# Side-chain replacements in a nanobody designed against a bacterial pleckstrin homology domain

Target, a pleckstrin homology domain-containing protein from Ruthenibacterium lactatiformans: MPYTEITGVEWRDVFDKGSRTWGTGTGKISSGTFTNDEFGAYRLYLHNRVRCAVVVRHGADETTVFNGETEEKTKEVYEELASRAKT

Starting nanobody: QVQLQESGGGLVMTGGSLRLSCAVSGRTSIPATVAWFRQAPGKEREFVSGMNWFRGNTYSADSVKDRFTISRDKTKNTVYLQMNSLKPEDTAVYYCAASNSVYFERRYEESFYSYWGQGTQVTVSS

Predicted structure:
């Protein structure tokens, strides 16, 4: 992610991850490839107890969604990515 | 939820200046993209000037880029529009708008912005 061109960054207060199609999950972490109505297939890494997330558009038409261990850590990454997005 | 409140509008003579302010408040972080739009009587609302809040880069409509400057004060969570060399054609209601997204291709589109203030009237007389 960090070295791929980022074309869009969005904050979500609450994110609906949909269903896992490939990957692993624990009680604390959901990761892998998921599908939902909004994006279809996309990459996900979420701390399950944190409701907010960052949506990143990158590459040729790829979407990755993730959050940090807390809402505050998630905000920090969001702000950094938003400042770096292609303009 | 983000709340936007404009101020600073009023009546000014042709050639004059005004500075509009937009106070940004809410429950989450400041939206990543902020902008000003305007709507003259009988016309559609149009983009004026905008910026990436975190990076600080700005962009403006060609019709105002030499006269209007968007800026921000991170300490006050406030966005400004400095309007110089005002013309009667600048008469409009000016709206502050914001988005939680950065998406360069859509930055001019009204539909890209999710949060809107109530507007402040600017009237430029001859």
């Amino acid at each position: 992610m960090p070295y791929t061109e980022i074309t869009g960054v969005e904050w979500r207060d609450v994110f609906d991850k949909g269903s896992r199609t490939w990957g692993t999950g624990t009680g604390k972490i959901s990761s892998g490839t998921f599908t939902n109505d909004e994006f279809g297939a996309y990459r996900l890494y979420l701390h399950n107890r944190v409701r907010c997330a960052v949506v990143v558009r990158h590459g040729a038409d790829e979407t990755t969604v993730f959050n940090g261990e807390t809402e505050e850590k998630t905000k920090e990454v969001y702000e950094e990515l938003a400042s770096r997005a292609k303009t | 939820q983000v709340q936007l409140q404009e101020s600073g509008g009023g009546l000014v003579m042709t050639g004059g200046s005004l500075r509009l302010s937009c106070a940004v408040s809410g429950r989450t972080s400041i939206p990543a993209t902020v902008a000003w739009f305007r709507q003259a009587p009988g016309k559609e609302r149009e983009f004026v000037s905008g910026m990436n809040w975190f990076r600080g880069n700005t962009y403006s409509a060609d019709s105002v880029k030499d006269r209007f400057t968007i800026s921000r004060d991170k300490t006050k969570n406030t966005v400004y529009l400095q309007m110089n060399s005002l013309k009667p054609e600048d008469t409009a209601v000016y709206y502050c708008a914001a988005s939680n997204s950065v998406y360069f291709e859509r930055r001019y589109e009204e539909s890209f912005y999710s949060y809107w203030g109530q507007g402040t009237q600017v009237t430029v007389s001859s």

The site comprised a helical face of the target (E71, K75, Y78, E79, A82, S83), strand residues T7 to W11 and R57, and loop residues D13 and A85 to T87. Numbering is sequential along each chain and follows no antibody scheme. All structures and binding effects were computed and would need confirming by experiment. Each mutant was built from, and compared with, the best design up to that point, called the parent.

## CDR3 at the strand edge, with CDR1

Y103E replaced a CDR3 tyrosine that only grazed target T7. The predicted verdict was an equivalent binder, and the parent was retained. E103 formed a salt bridge with target R57, whose benefit may have been offset by the cost of drawing charged groups away from water.

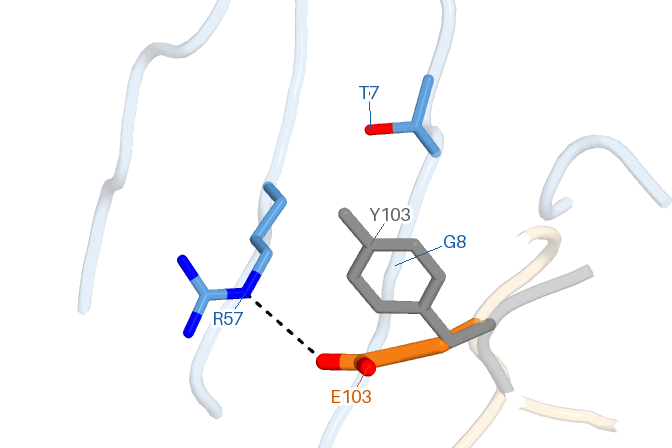
Y103E beside target T7, G8 and R57, with the old side chain gray, the new one orange and target residues blue. Dashes in these pictures mark polar contacts in a single prediction; the text follows the consensus of the predictions, so the two can differ.

In T28A+V102I, the original T28 brushed target D13, while V102 hydrogen-bonded backbone to backbone with target V9 and lay against target A82 and A85. The mutant seemed, by computation, to bind less strongly than the parent. No reliable pose emerged, leaving the cause unresolved.

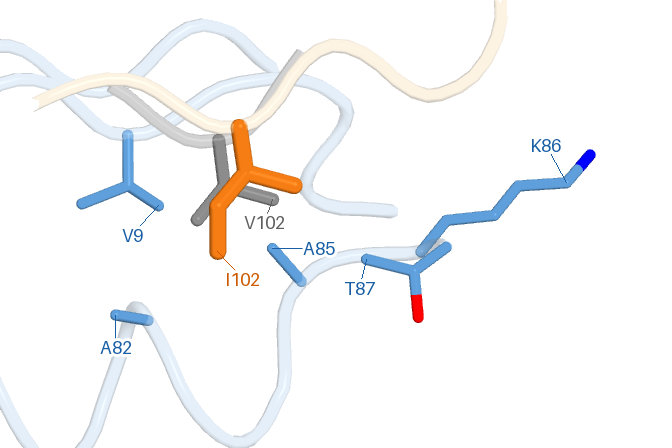
V102I with target V9, A82, A85, K86 and T87.

P31L+F104Y changed a proline that skimmed target Y78 and a phenylalanine resting on target T87. The pair was predicted to strengthen binding and became the parent. L31 remained marginal, whereas Y104 added packing on target K86 and a backbone hydrogen bond with target T7. In CDR1, R27 gained salt bridges with target D13 and E71, and S29 a hydrogen bond to target K75. Both loops may have settled more closely, although neither replacement was tested alone.

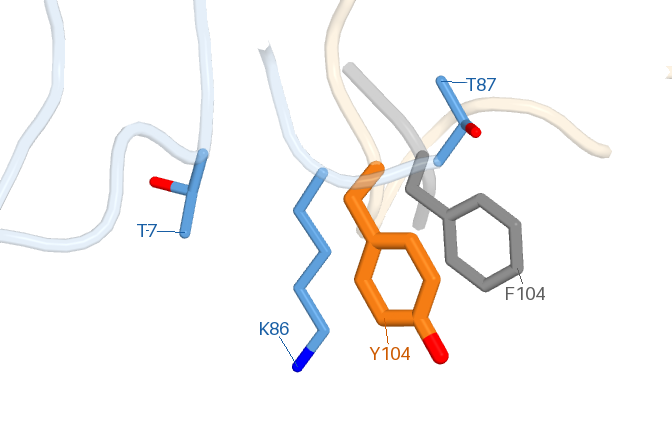
F104Y with target T7, K86 and T87.

## CDR1 and CDR2 along the helical face

S29D altered the serine hydrogen-bonded to target K75. The modelled interface became neither stronger nor weaker, and the parent stood. D29 packed against that lysine and formed a salt bridge with it, but binder R27 lost its bridge to target E71, suggesting that one charge pair had been traded for another.

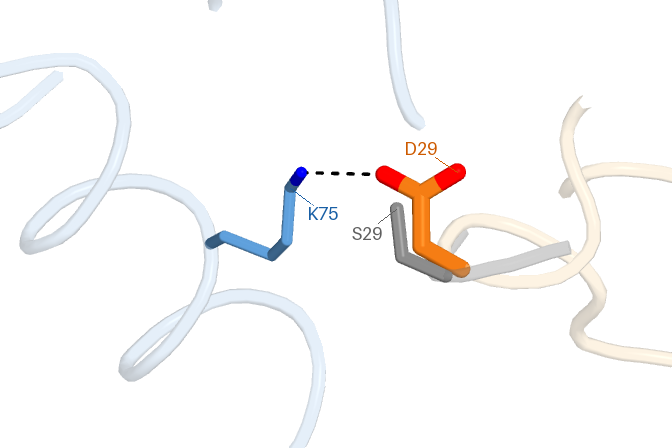
S29D with target K75.

S29R+R107K changed the same serine and a CDR3 arginine lying lightly against target T87. This mutant was computed to bind far more weakly than the parent. It could not be placed with confidence; repulsion between R29 and target K75 was plausible, but R107K may also have contributed.

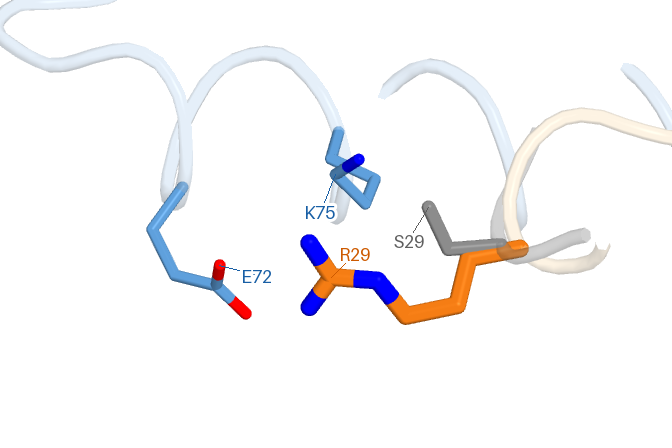
S29R with target E72 and K75.

F54G+Y103E replaced the CDR2 ring covering target Y78, E79, A82 and S83, and the tyrosine grazing target T7 and G8. The prediction was a severely impaired binder, without a dependable pose. Because Y103E alone had been neutral in an earlier parent, loss of the broad F54 packing surface was the likelier cause.

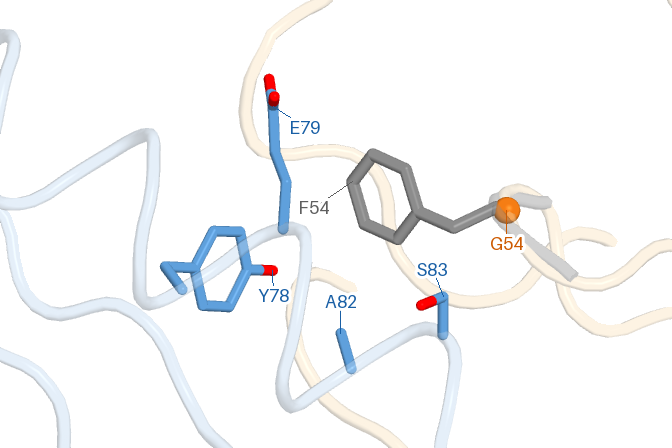
F54G with target Y78, E79, A82 and S83.

In N52Q+R55N, the original N52 hydrogen-bonded to the target A82 backbone and packed on target T87, while R55 leaned on target S83. Modelled binding appeared weaker than the parent's. Q52 preserved both interactions, and N55 kept its packing and added a hydrogen bond to the target S83 backbone, so the contacts did not explain the decline.

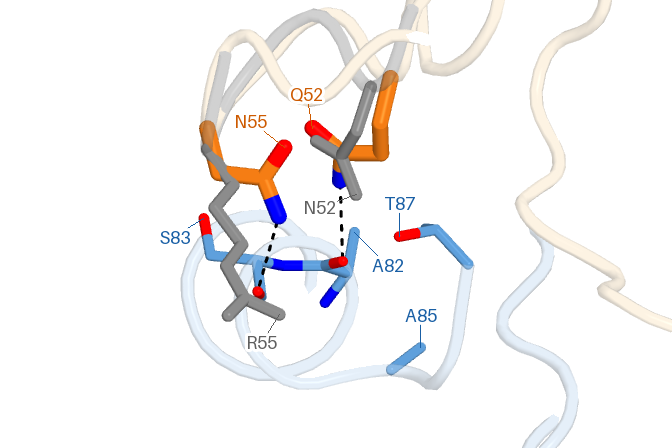
N52Q+R55N with target A82, S83, A85 and T87.

S29T+V102I changed the serine bonded to target K75 and the valine lodged among target V9, A82 and A85. The combination was expected to weaken binding. T29 lost the hydrogen bond and only skirted target K75 and E79, while I102 retained the valine's contacts. The lost bond may have mattered, but both mutants carrying V102I had fallen behind, hinting at limited room for the extra carbon.

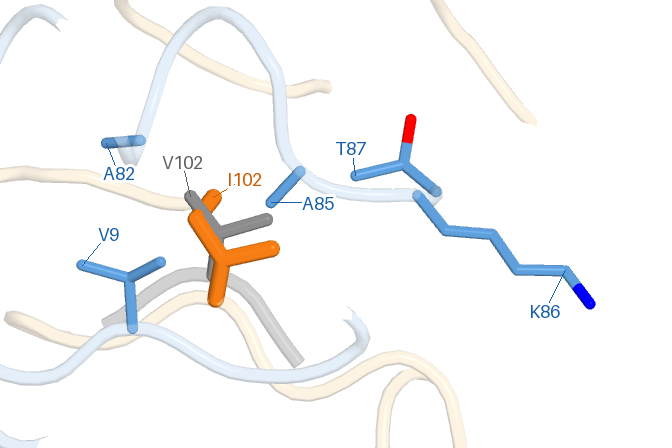
V102I, from S29T+V102I, with target V9, A82, A85, K86 and T87.

I30L+R55Q replaced an isoleucine that packed on target W11 and hydrogen-bonded through its backbone to target Y78, along with the arginine on target S83. The computed interface became weaker. L30 still met the tryptophan but lost the bond to Y78, while Q55 gained hydrogen bonds to target T87 and the S83 backbone. Altered branching may have shifted CDR1, or the arginine's charge may have been missed.

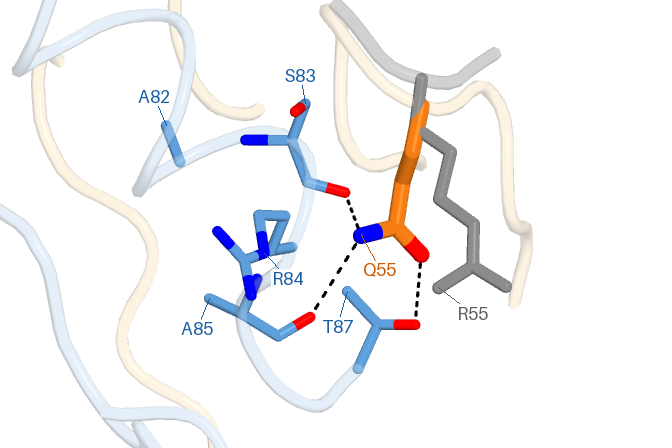
R55Q with target A82, S83, R84, A85 and T87.

## The strand contacts and the adjoining helix

S101A removed the hydroxyl from a CDR3 serine packed against target E10. The mutant was predicted to bind more strongly and became the parent. A101 kept that packing, and binder Y103 now rested on target G8 and hydrogen-bonded to target E10. The smaller, nonpolar side chain probably let CDR3 sit more snugly against the strand.

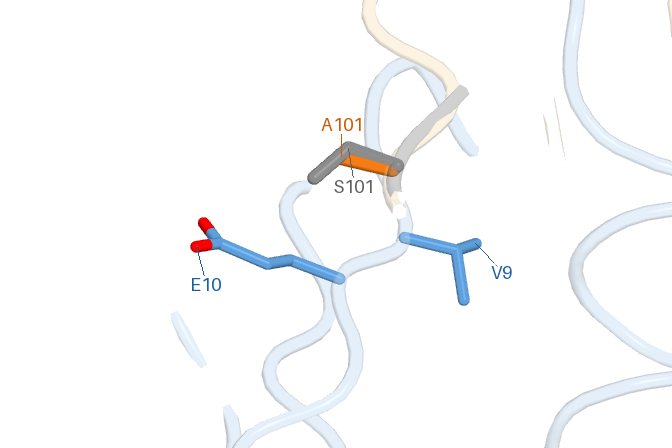
S101A with target V9 and E10.

In S29D+Y103D, the original S29 packed on and hydrogen-bonded to target K75, while Y103 lay against target G8 and R57 and bonded to target E10. The computed verdict was an improved binder, and both replacements were carried forward. D29 formed a salt bridge with target K75, and D103 formed one with target R57 while still packing on G8. Binder V102 exchanged packing on target A85 for V9, and binder R107 gained a hydrogen bond to the target T87 backbone. Charge complementarity was a likely reason, but since S29D and Y103E had each been neutral in earlier parents, the gain may have depended on the pairing, the shorter acid or the intervening replacements.

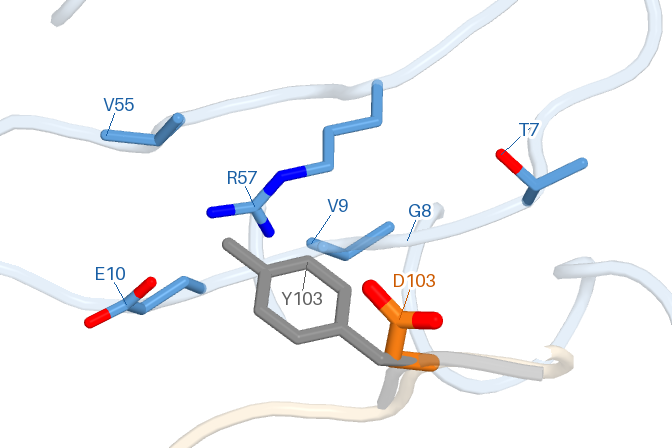
Y103D with target T7, G8, V9, E10, V55 and R57.

R55K+V102A changed the arginine lying across target S83 and T87 and the valine packed on target V9 and A82. The mutant seemed, in the model, to bind less strongly than the parent. K55 preserved the arginine's contacts. A102 kept the backbone bond to target V9 and the packing on A82 but no longer packed on V9, suggesting that alanine underfilled this space.

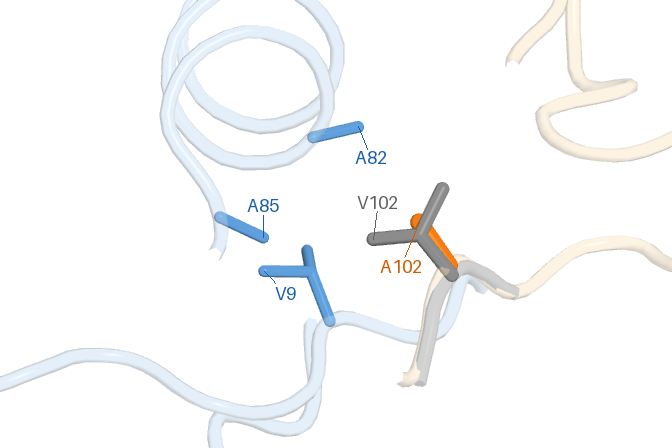
V102A with target V9, A82 and A85.

A101Y+R107L replaced the alanine against target E10 and the arginine bonded to the target T87 backbone. The pair was predicted to weaken binding greatly, and no trustworthy pose was obtained. Tyrosine may have crowded the strand, and leucine lacks arginine's side-chain hydrogen-bond donors; the two effects could not be separated.

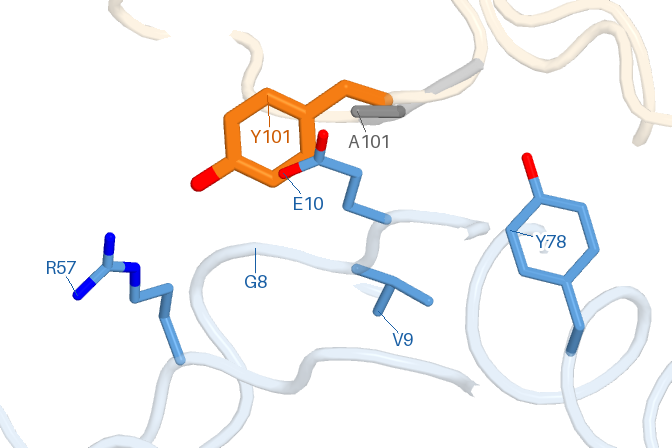
A101Y with target G8, V9, E10, R57 and Y78.

F54L+R55G altered the ring spanning target Y78, E79, A82 and S83 and the arginine on target S83 and T87. The modelled interface became much weaker. L54 packed only on S83, which G55 scarcely reached. Binder N57 gained a hydrogen bond to target T87, but binder V102 lost its packing on target V9. The shrunken CDR2 surface probably accounted for the decline.

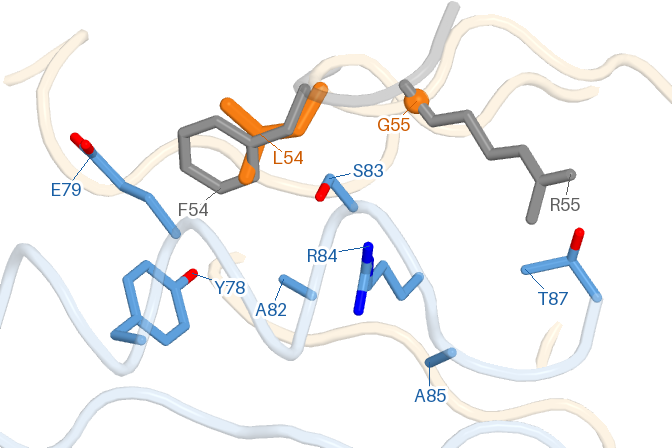
F54L+R55G with target Y78, E79, A82, S83, R84, A85 and T87.

## The flanks of CDR3

S99T+E109S changed two residues with no persistent target contact. This mutant was computed to bind more strongly and became the parent. Neither new residue engaged the target steadily, although binder D29 gained packing on target K75. An indirect effect on loop shape or overall charge was possible, but the contacts offered little explanation.

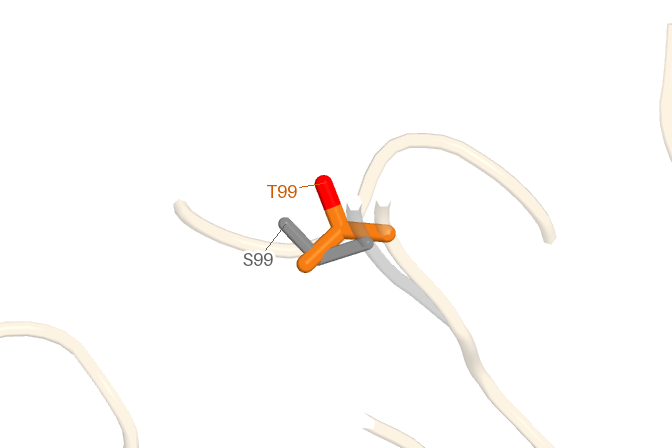
S99T, with no target residue close enough to be drawn.

In N100Q+R107P, the original N100 hydrogen-bonded through its backbone to target Y78 and the target W11 backbone, while R107 bonded to the target T87 backbone. The prediction was a greatly impaired binder, and the parent was retained. Q100 kept both bonds and added another to the W11 backbone, but P107 lost its bond and only brushed T87. Binder Y104 gained packing on target I6, T7 and G8, whereas binder D29 and I30 lost packing on target K75, and binder R55 on target T87. Proline may have distorted CDR3 and tilted the nanobody, though N100Q could not be excluded.

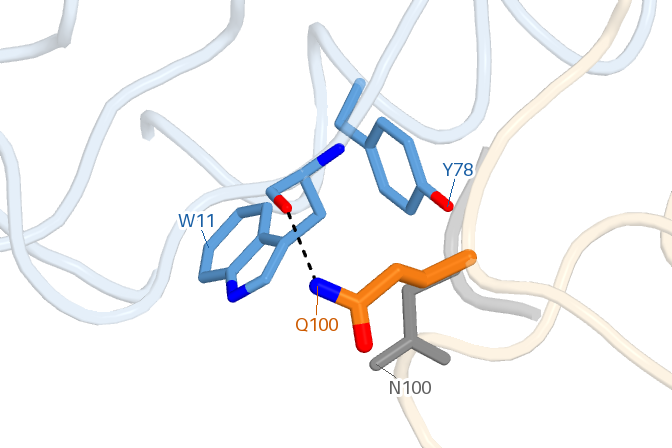
N100Q with target W11 and Y78.

## Requirements of the site

The best design carried S29D+P31L+S99T+S101A+Y103D+F104Y+E109S. It had a confidently modelled interface and was predicted to bind far better than the starting nanobody.

Final nanobody: QVQLQESGGGLVMTGGSLRLSCAVSGRTDILATVAWFRQAPGKEREFVSGMNWFRGNTYSADSVKDRFTISRDKTKNTVYLQMNSLKPEDTAVYYCAATNAVDYERRYSESFYSYWGQGTQVTVSS

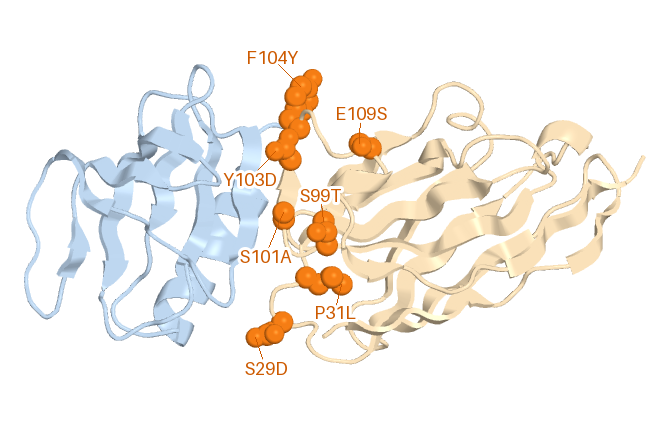
The whole final complex, with the target pale blue, the binder pale orange and side chains differing from the start as orange spheres.

The predictions favored a CDR3 that paired with the target strand through the backbones of binder N100, V102 and Y104. Alanine suited position 101, against target E10, and valine appeared to be the best size tried at 102, between target V9 and A82. On the helical face, they favored an aromatic ring at binder 54 and isoleucine at 30, which packed on target W11, K75 and Y78.

Around this core, the preferred design placed aspartates at binder 29 and 103, opposite target K75 and R57, with binder E105 also pairing with R57. It kept arginine at 27, facing target D13 and E71, and at 55 and 107, beside target T87.

The predictions disfavored mutants with a smaller residue at binder 54, a bulky one at 101, a positive charge at 29, or a replacement of V102, R55 or R107. These cautions all came from paired replacements, so the individual contributions remained uncertain. An added salt bridge or hydrogen bond did not by itself ensure stronger predicted binding.